# Antibody Fv variants against ketosteroid isomerase

Target, ketosteroid isomerase from Cyanobacteriota: MSKELIEQAVAGYFDNMVAMNPQGWVDNFAEDGIVYDPVGNPPSIAHETFQDFFGMLSSFFKNIEISKDSIFISANQAAVKWTMKVVAKNDKNASTEGISIFEINEAGKIQKVSAYWDDTALRSQLQGSKNS

Starting Fv, with heavy and light chains each numbered sequentially: VH: QVQLVQSGAEVKKPGASVKVSCKASGYTSTYSHIHWVRQAPGQGLEWMGRIQLHRGYIKYAPRLQDRVTMTRDTSTSTVYMELSSLRSEDTAVYYCARFEIDDPKDYWGQGTTVTVSS VL: DVVMTQSPLSLPVTLGQPASISCKSSQSMFGFNAMSVVHWFQQRPGQSPRRLIYKNDERASGVPDRFSGSGSGTDFTLKISRVEAEDVGVYYCMQYGLGPPTFGQGTRLEIK

Predicted complex (target, then binder):
């Protein structure tokens, strides 16, 4: 219910992803916290998979920047519109946008995050464009 | 400094079960996974599953999920792989291994030969 | 499951010459939701496997710089710039991240 706890959890999620900090990222999650990213893919348990997730991010990207364009909080949830800019290891750039819905538990931890975005659009830029 | 030491060779009849142990010493990470990989004689490597030592999260190879069970004992830093309803095709060397995506070091047990013969 | 197809399966090489092993995946290994990596393993005769290359192109600890990995998408390559006698063995690629990890069939490297 605390708006400040929700804002802290959301900030911790994005800021630690940008910082490439696996432990800092996963510390924002409940023990059984679930990630749908993007929605439509099989879910993962953050505490189980976070090391693999960040290892994969670092294998594809030199740099990730995320801006939180809009944040709307209601009850124990936050809806975040974001823009992500990446630089791949081959120096190609890409930009994409999406919406993520966060459910925060009574301890201020992320219980579920659902990311709505089109990852094929990002992949297309990294394969077909040098200066997007 | 990290070592993975496996239990000794096993000879089993078809239909039996086998339980192989893998003791981790010198382990430094609580979120690491121990993978099980097997190799039939003259054949390649086949991934069987993984178990996280600290929290016990498990993923099984779909092909084996009905016959394989992985467990752990955190007090002894030991993981176990049990394969049931053994067939002659399960004759293989069974390895435990650690090969995290972000760690430049990997660690493999010495292998455990399981022979299934009538 | 993602199928990893290695070629050649048998690779006789003259000592001191380069060697190249190809690994092709049945699905693209590129893209955010298909984030996966290719590892390369070496198995010397009578030994457990060891990892040579992780995360597509990073050398594992203690691996000589004559080994290199490259590739993206569906096509991955392990190169040995100068084959030495100790390089005899079987080499496996493995994808990690697209469903269950899967190995290639192996490439047996021998000295002619």
């Amino acid at each position: 219910m605390s708006k400040e706890l929700i804002e802290q959890a959301v900030a911790g999620y994005f800021d630690n992803m940008v910082a490439m900090n696996p432990q800092g990222w996963v510390d924002n999650f409940a023990e059984d916290g679930i990630v749908y990213d993007p929605v439509g893919n099989p879910p993962s348990i953050a505490h189980e998979t976070f090391q693999d997730f960040f290892g994969m991010l670092s294998s594809f990207f030199k740099n990730i920047e995320i801006s939180k364009d809009s944040i709307f909080i209601s009850a124990n949830q936050a809806a975040v519109k974001w823009t992500m800019k990446v630089v791949a290891k081959n120096d190609k750039n890409a930009s994409t946008e999406g919406i993520s819905i966060f459910e925060i538990n009574e301890a201020g931890k992320i219980q579920k995050v659902s990311a709505y975005w089109d990852d094929t659009a990002l992949r297309s830029q990294l394969q077909g464009s040098k200066n997007s | 400094q990290v070592q993975l030491v496996q239990s000794g060779a096993e000879v089993k009849k078809p239909g039996a079960s086998v339980k192989v142990s893998c003791k981790a010493s010198g382990y430094t990470s609580t979120y690491s996974h121990i993978h099980w990989v097997r190799q039939a004689p003259g054949q390649g490597l086949e991934w069987m599953g993984r178990i996280q030592l600290h929290r016990g999260y498990i993923k099984y190879a779909p092909r084996l999920q009905d016959r394989v069970t992985m467990t752990r004992d955190t007090s002894t830093s030991t993981v176990y792989m049990e394969l049931s309803s053994l067939r002659s095709e399960d004759t293989a060397v069974y390895y435990c291994a650690r090969f995290e995506i972000d760690d430049p070091k990997d660690y493999w047990g010495q292998g455990t030969t399981v022979t299934v013969s009538s | 499951d993602v199928v990893m197809t290695q070629s050649p399966l048998s690779l006789p090489v003259t000592l001191g010459q380069p060697a190249s092993i190809s690994c092709k995946s049945s699905q693209s290994m590129f893209g955010f939701n298909a984030m996966s990596v290719v590892h390369w393993f070496q198995q010397r005769p009578g030994q457990s496997p060891r990892r040579l290359i992780y995360k597509n192109d990073e050398r594992a600890s203690g691996v000589p710089d004559r080994f290199s990995g490259s590739g993206s998408g569906t096509d991955f390559t392990l190169k040995i710039s100068r084959v030495e006698a100790e390089d005899v063995g079987v080499y496996y690629c493995m994808q990690y991240g697209l469903g269950p990890p899967t190995f290639g069939q192996g490439t047996r490297l021998e000295i002619k």

All structures and binding outcomes were computed predictions, not laboratory measurements.

## 1. Light Phe30Ile, Phe32Tyr and Ser36Tyr

In the starting design, the first reference, light Phe30 rested against target Phe60, Arg123 and Leu126, and light Phe32 against target Leu57, Phe61, Trp117 and Leu122. Light Ser36 grazed target Met56 and Phe60. The changes were predicted to be strongly destabilizing for binding and were dropped. No reliable pose emerged. Disturbed hydrophobic packing was plausible, but no single change could be blamed.

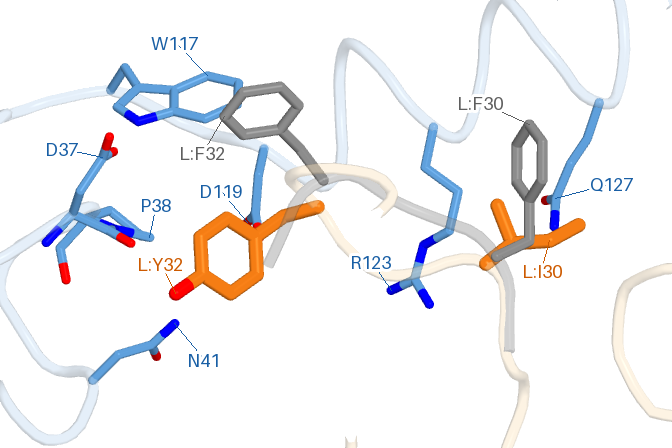
Light Phe32Tyr and Phe30Ile (old side chains gray, new orange) overlaid on the earlier pose, with target Trp117, Asp119 and Arg123 in blue. Here and below, any dashes link polar atoms that lie close in one sampled model; a bond that most other predictions lack is treated as absent in the text.

## 2. Heavy Ile101Val

Heavy Ile101, in CDR-H3, contacted helical target residues Asp52, Gly55 and Met56. In silico, affinity was on par with the reference, which was retained. Valine kept only the Asp52 contact, suggesting that the extra methyl group mattered little. Heavy Arg50 gained a salt bridge to target Glu48, while light Glu58 lost its bridge to target Lys89.

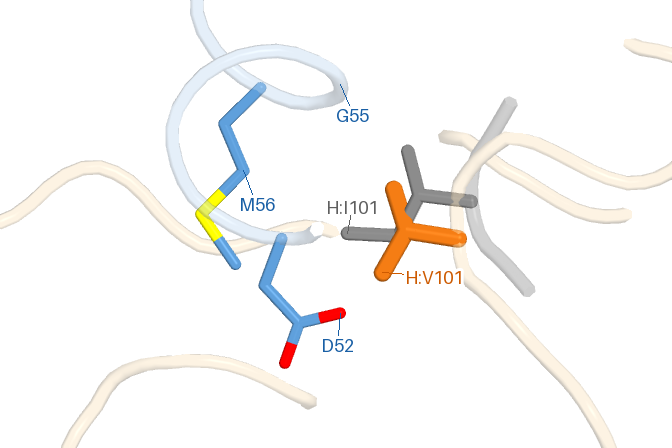
Heavy Ile101Val with target Asp52, Gly55 and Met56.

## 3. Heavy Ile101Arg

The same isoleucine, lying against the target helix, became arginine. This change was expected to weaken the complex greatly and was discarded. The variant could not be placed with confidence; a long, charged side chain probably fitted poorly so close to the helix.

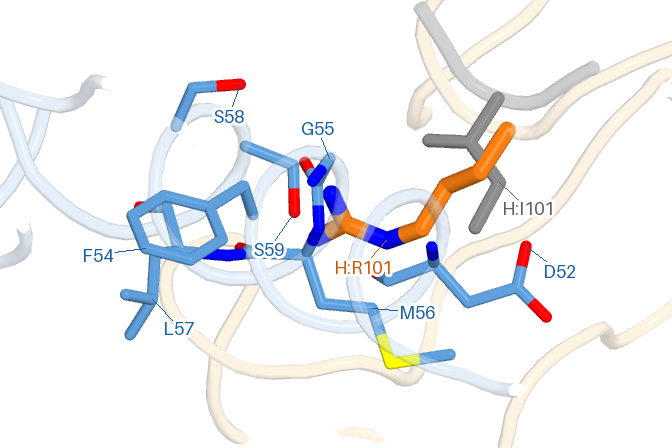
Heavy Ile101Arg overlaid on the earlier pose, with target Asp52, Gly55 and Met56.

## 4. Heavy Arg55Asp

Heavy Arg55, in CDR-H2, formed a salt bridge with target Glu31. Following the change, the Fv was predicted to bind less tightly, and the reference stood. The pose was uncertain, but aspartate likely replaced attraction with repulsion.

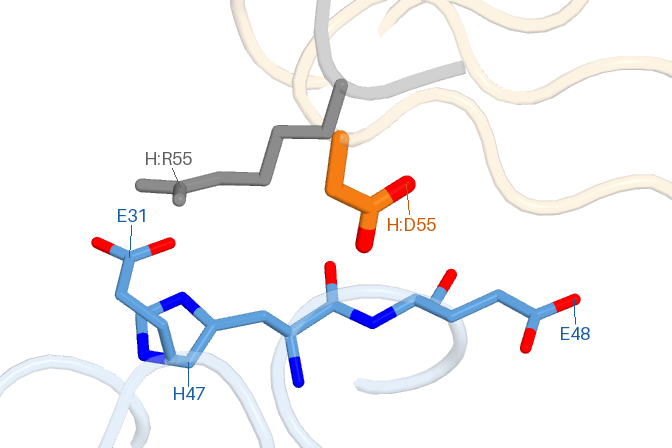
Heavy Arg55Asp overlaid on the earlier pose, with target Glu31, His47 and Glu48.

## 5. Heavy Tyr31Arg and Asp102Glu, light Ser28Phe

Heavy Tyr31 touched target Phe50, heavy Asp102 touched target Gly55, and light Ser28 had no consistent partner. The computed verdict was strong destabilization, and the variant was dropped. No dependable pose resulted. Lost aromatic packing may have contributed, although the changes were not tested separately.

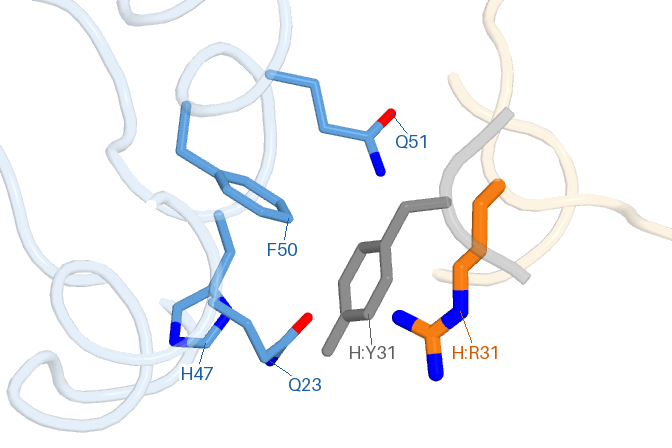
Heavy Tyr31Arg with target His47, Phe50 and Gln51.

## 6. Heavy Tyr57Lys

Heavy Tyr57, in CDR-H2, hydrogen-bonded to the target Glu31 backbone and lay against target Ile45, His47 and Glu48. In silico, affinity declined sharply, leaving the reference in place. No trustworthy pose was obtained. Flexible lysine presumably could not replace both the ring's broad surface and its well-positioned hydroxyl.

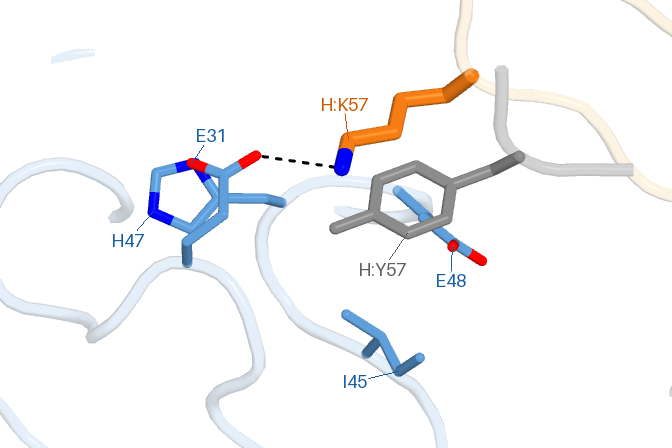
Heavy Tyr57Lys with target Glu31, Ile45, His47 and Glu48.

## 7. Light Asn33Arg

Light Asn33, in CDR-L1, contacted target Pro38 and Asp119, with a backbone hydrogen bond to the latter. The change was expected to strengthen the complex, and this variant became the reference. Arginine retained only the Pro38 contact, while heavy Arg55 gained a hydrogen bond to target His47. A positive charge may have suited the nearby aspartate, but the contacts did not clearly explain the gain.

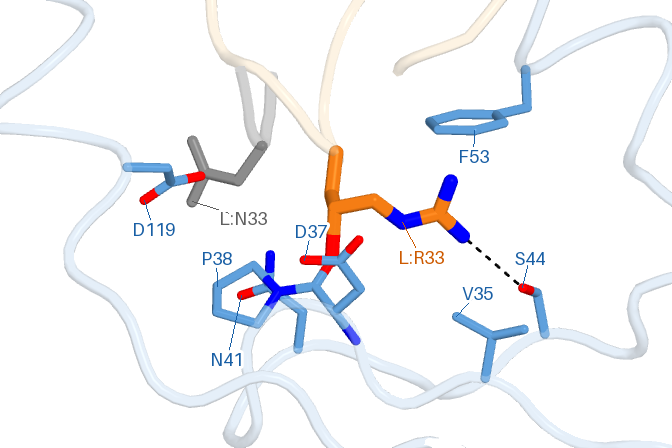
Light Asn33Arg with target Asp37, Pro38 and Asp119.

## 8. Light Phe30Trp

Light Phe30 lay against target Phe60, Arg123 and Leu126. Following the change, the Fv was predicted to bind about as tightly as the reference, which was retained. Tryptophan kept those contacts, reached target Gln127 and added a backbone hydrogen bond to target Arg123; heavy Arg55 lost its bond to target His47. Phenylalanine apparently supplied enough aromatic surface already.

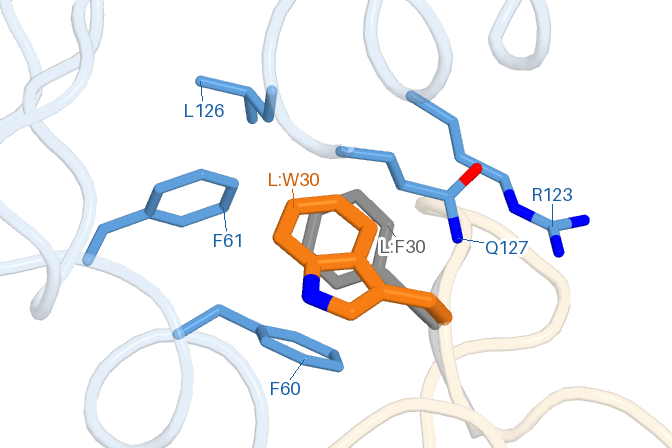
Light Phe30Trp with target Phe60, Arg123, Leu126 and Gln127.

## 9. Heavy Ile101Val, light Gly31Leu

Heavy Ile101 contacted target Asp52, Gly55 and Met56, while light Gly31 only brushed target Arg123. The pair was predicted to stabilize binding and was carried forward. Valine preserved the helix contacts, and leucine settled against Arg123. Light Phe32 gained packing and a backbone hydrogen bond with target Asp119, and heavy Tyr31 replaced heavy Arg55 in bonding to target His47. Valine's earlier neutrality hinted at a benefit from leucine's packing, but leucine was never tested alone.

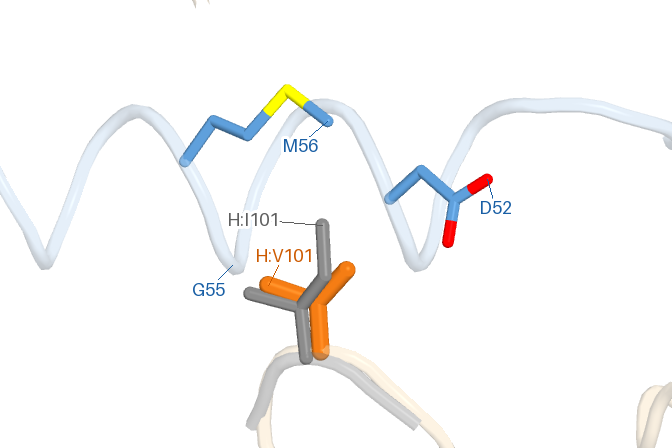
Heavy Ile101Val beside target Asp52, Gly55 and Met56.

## 10. Heavy Tyr57Lys, light Phe32Leu and Tyr96Pro

Heavy Tyr57 engaged target Glu31, Ile45 and Glu48, and light Phe32 met target Phe53, Leu57, Phe61, Trp117 and Asp119. Light Tyr96, in CDR-L3, hydrogen-bonded to target Asp52 and touched target Met56. In silico, affinity fell far below the reference, and the changes were discarded. No credible pose remained. Tyr57Lys had been damaging alone, so the cost of removing the other rings was unresolved.

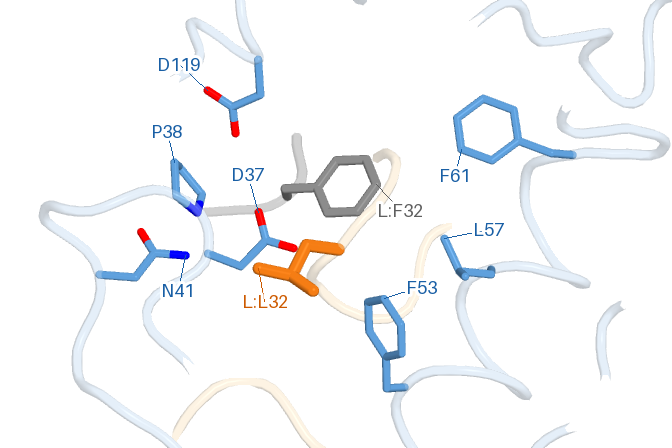
Light Phe32Leu overlaid on the earlier pose, with target Phe53, Leu57 and Phe61.

## 11. Light Asn56Ile

Light Asn56, in CDR-L2, made no persistent target contact. The change was expected to leave the complex about as stable and was not kept. Isoleucine also lacked a steady partner, probably explaining the result, although heavy Tyr31 gained contact with target Gln51.

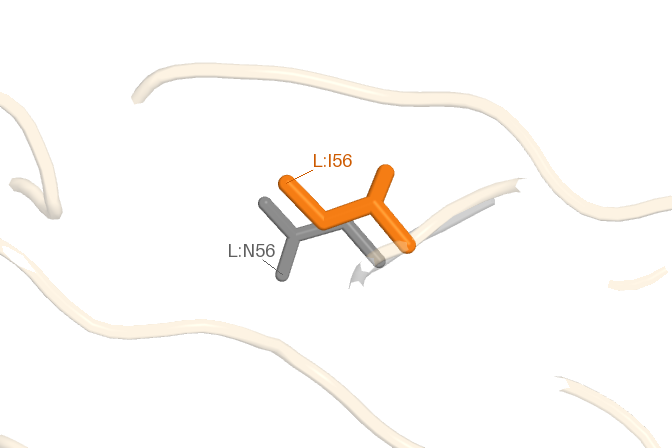
Light Asn56Ile, with no target residue near enough to draw.

## 12. Heavy Glu100Gly and Lys105Asp, light Met29Leu

In CDR-H3, heavy Glu100 sat near the like-charged target Asp52, and heavy Lys105 had no stable contact. Light Met29 grazed target Phe60. Following the changes, the Fv was predicted to bind more tightly and became the reference. Neither new heavy residue consistently reached the target, leucine still only grazed Phe60, and heavy Tyr31 lost its bond to target His47. Relief of charge repulsion was a plausible cause, though no change was isolated.

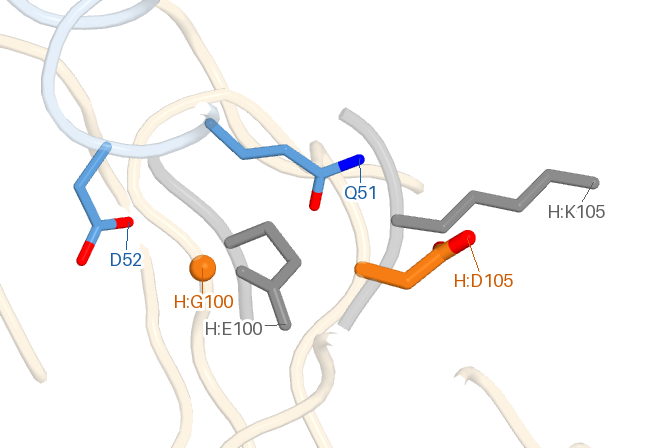
Heavy Glu100Gly and Lys105Asp with target Gln51 and Asp52.

## 13. Heavy Val101Asn, light Arg33Ile

Heavy Val101 contacted target Asp52, Gly55 and Met56. Light Arg33 touched target Pro38 and by now formed a salt bridge and backbone hydrogen bond with target Asp119. The pair was computed to be strongly destabilizing and was dropped. Asparagine contacted only Asp52, adding a backbone hydrogen bond, and isoleucine shifted to target Phe61. Heavy Arg50 lost its bridge to target Asp52, and light Phe30 left target Phe60 and Leu126. Lost charge pairing and nonpolar packing may both have contributed.

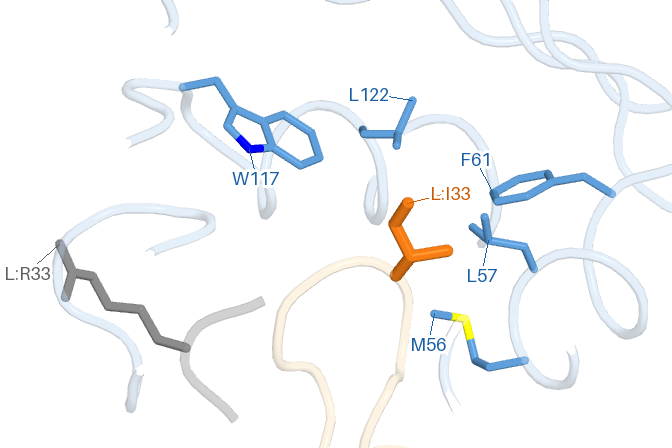
Light Arg33Ile, with the old binder overlaid on the new pose, near target Leu57, Phe61 and Trp117.

## 14. Heavy Ile58Thr, light Ala34Asn

Neither heavy Ile58 nor light Ala34 consistently touched the target. In silico, affinity roughly matched the reference, which was retained. Threonine skimmed target Glu48, and asparagine found no steady partner. Heavy Gln52 gained a hydrogen bond to the target His47 backbone, while light Phe32 lost a backbone bond to target Asn41. Both changed positions appeared peripheral.

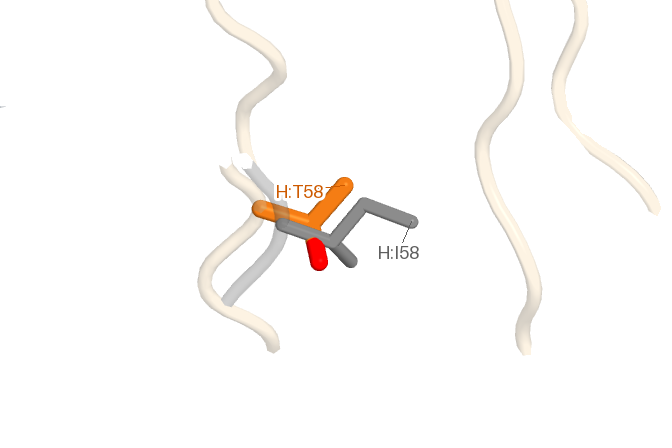
Heavy Ile58Thr, with no target residue near enough to draw.

## Final design

Variant 12 was the best overall, carrying heavy Glu100Gly, Ile101Val and Lys105Asp with light Met29Leu, Gly31Leu and Asn33Arg. Its predicted binding was far better than the starting design's, and its interface was modelled with moderate confidence.

Final sequence: VH: QVQLVQSGAEVKKPGASVKVSCKASGYTSTYSHIHWVRQAPGQGLEWMGRIQLHRGYIKYAPRLQDRVTMTRDTSTSTVYMELSSLRSEDTAVYYCARFGVDDPDDYWGQGTTVTVSS VL: DVVMTQSPLSLPVTLGQPASISCKSSQSLFLFRAMSVVHWFQQRPGQSPRRLIYKNDERASGVPDRFSGSGSGTDFTLKISRVEAEDVGVYYCMQYGLGPPTFGQGTRLEIK

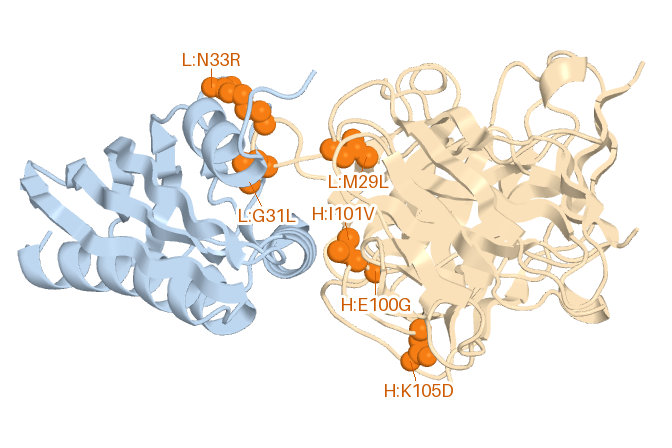
The final complex, with the target pale blue, the binder pale orange and changed side chains as orange spheres.

## What the predictions favored

The predictions favored a largely hydrophobic CDR-L1 against the target surface around Leu57, Phe60, Phe61 and Leu126: aromatics at light 30 and 32, leucine at light 31 and the untested methionine at light 35. Arginine suited light 33, beside target Asp119.

Around target Asp52, they favored valine or isoleucine at heavy 101 and possibly no acid at heavy 100, with heavy Arg50 and light Tyr96 as polar partners. Near target Glu31, they favored keeping heavy Arg55 and Tyr57.

A larger ring at light 30 and changes at light 34, light 56 and heavy 58 offered little. The clearest substitutions to avoid were arginine at heavy 101, lysine at heavy 57 and aspartate at heavy 55.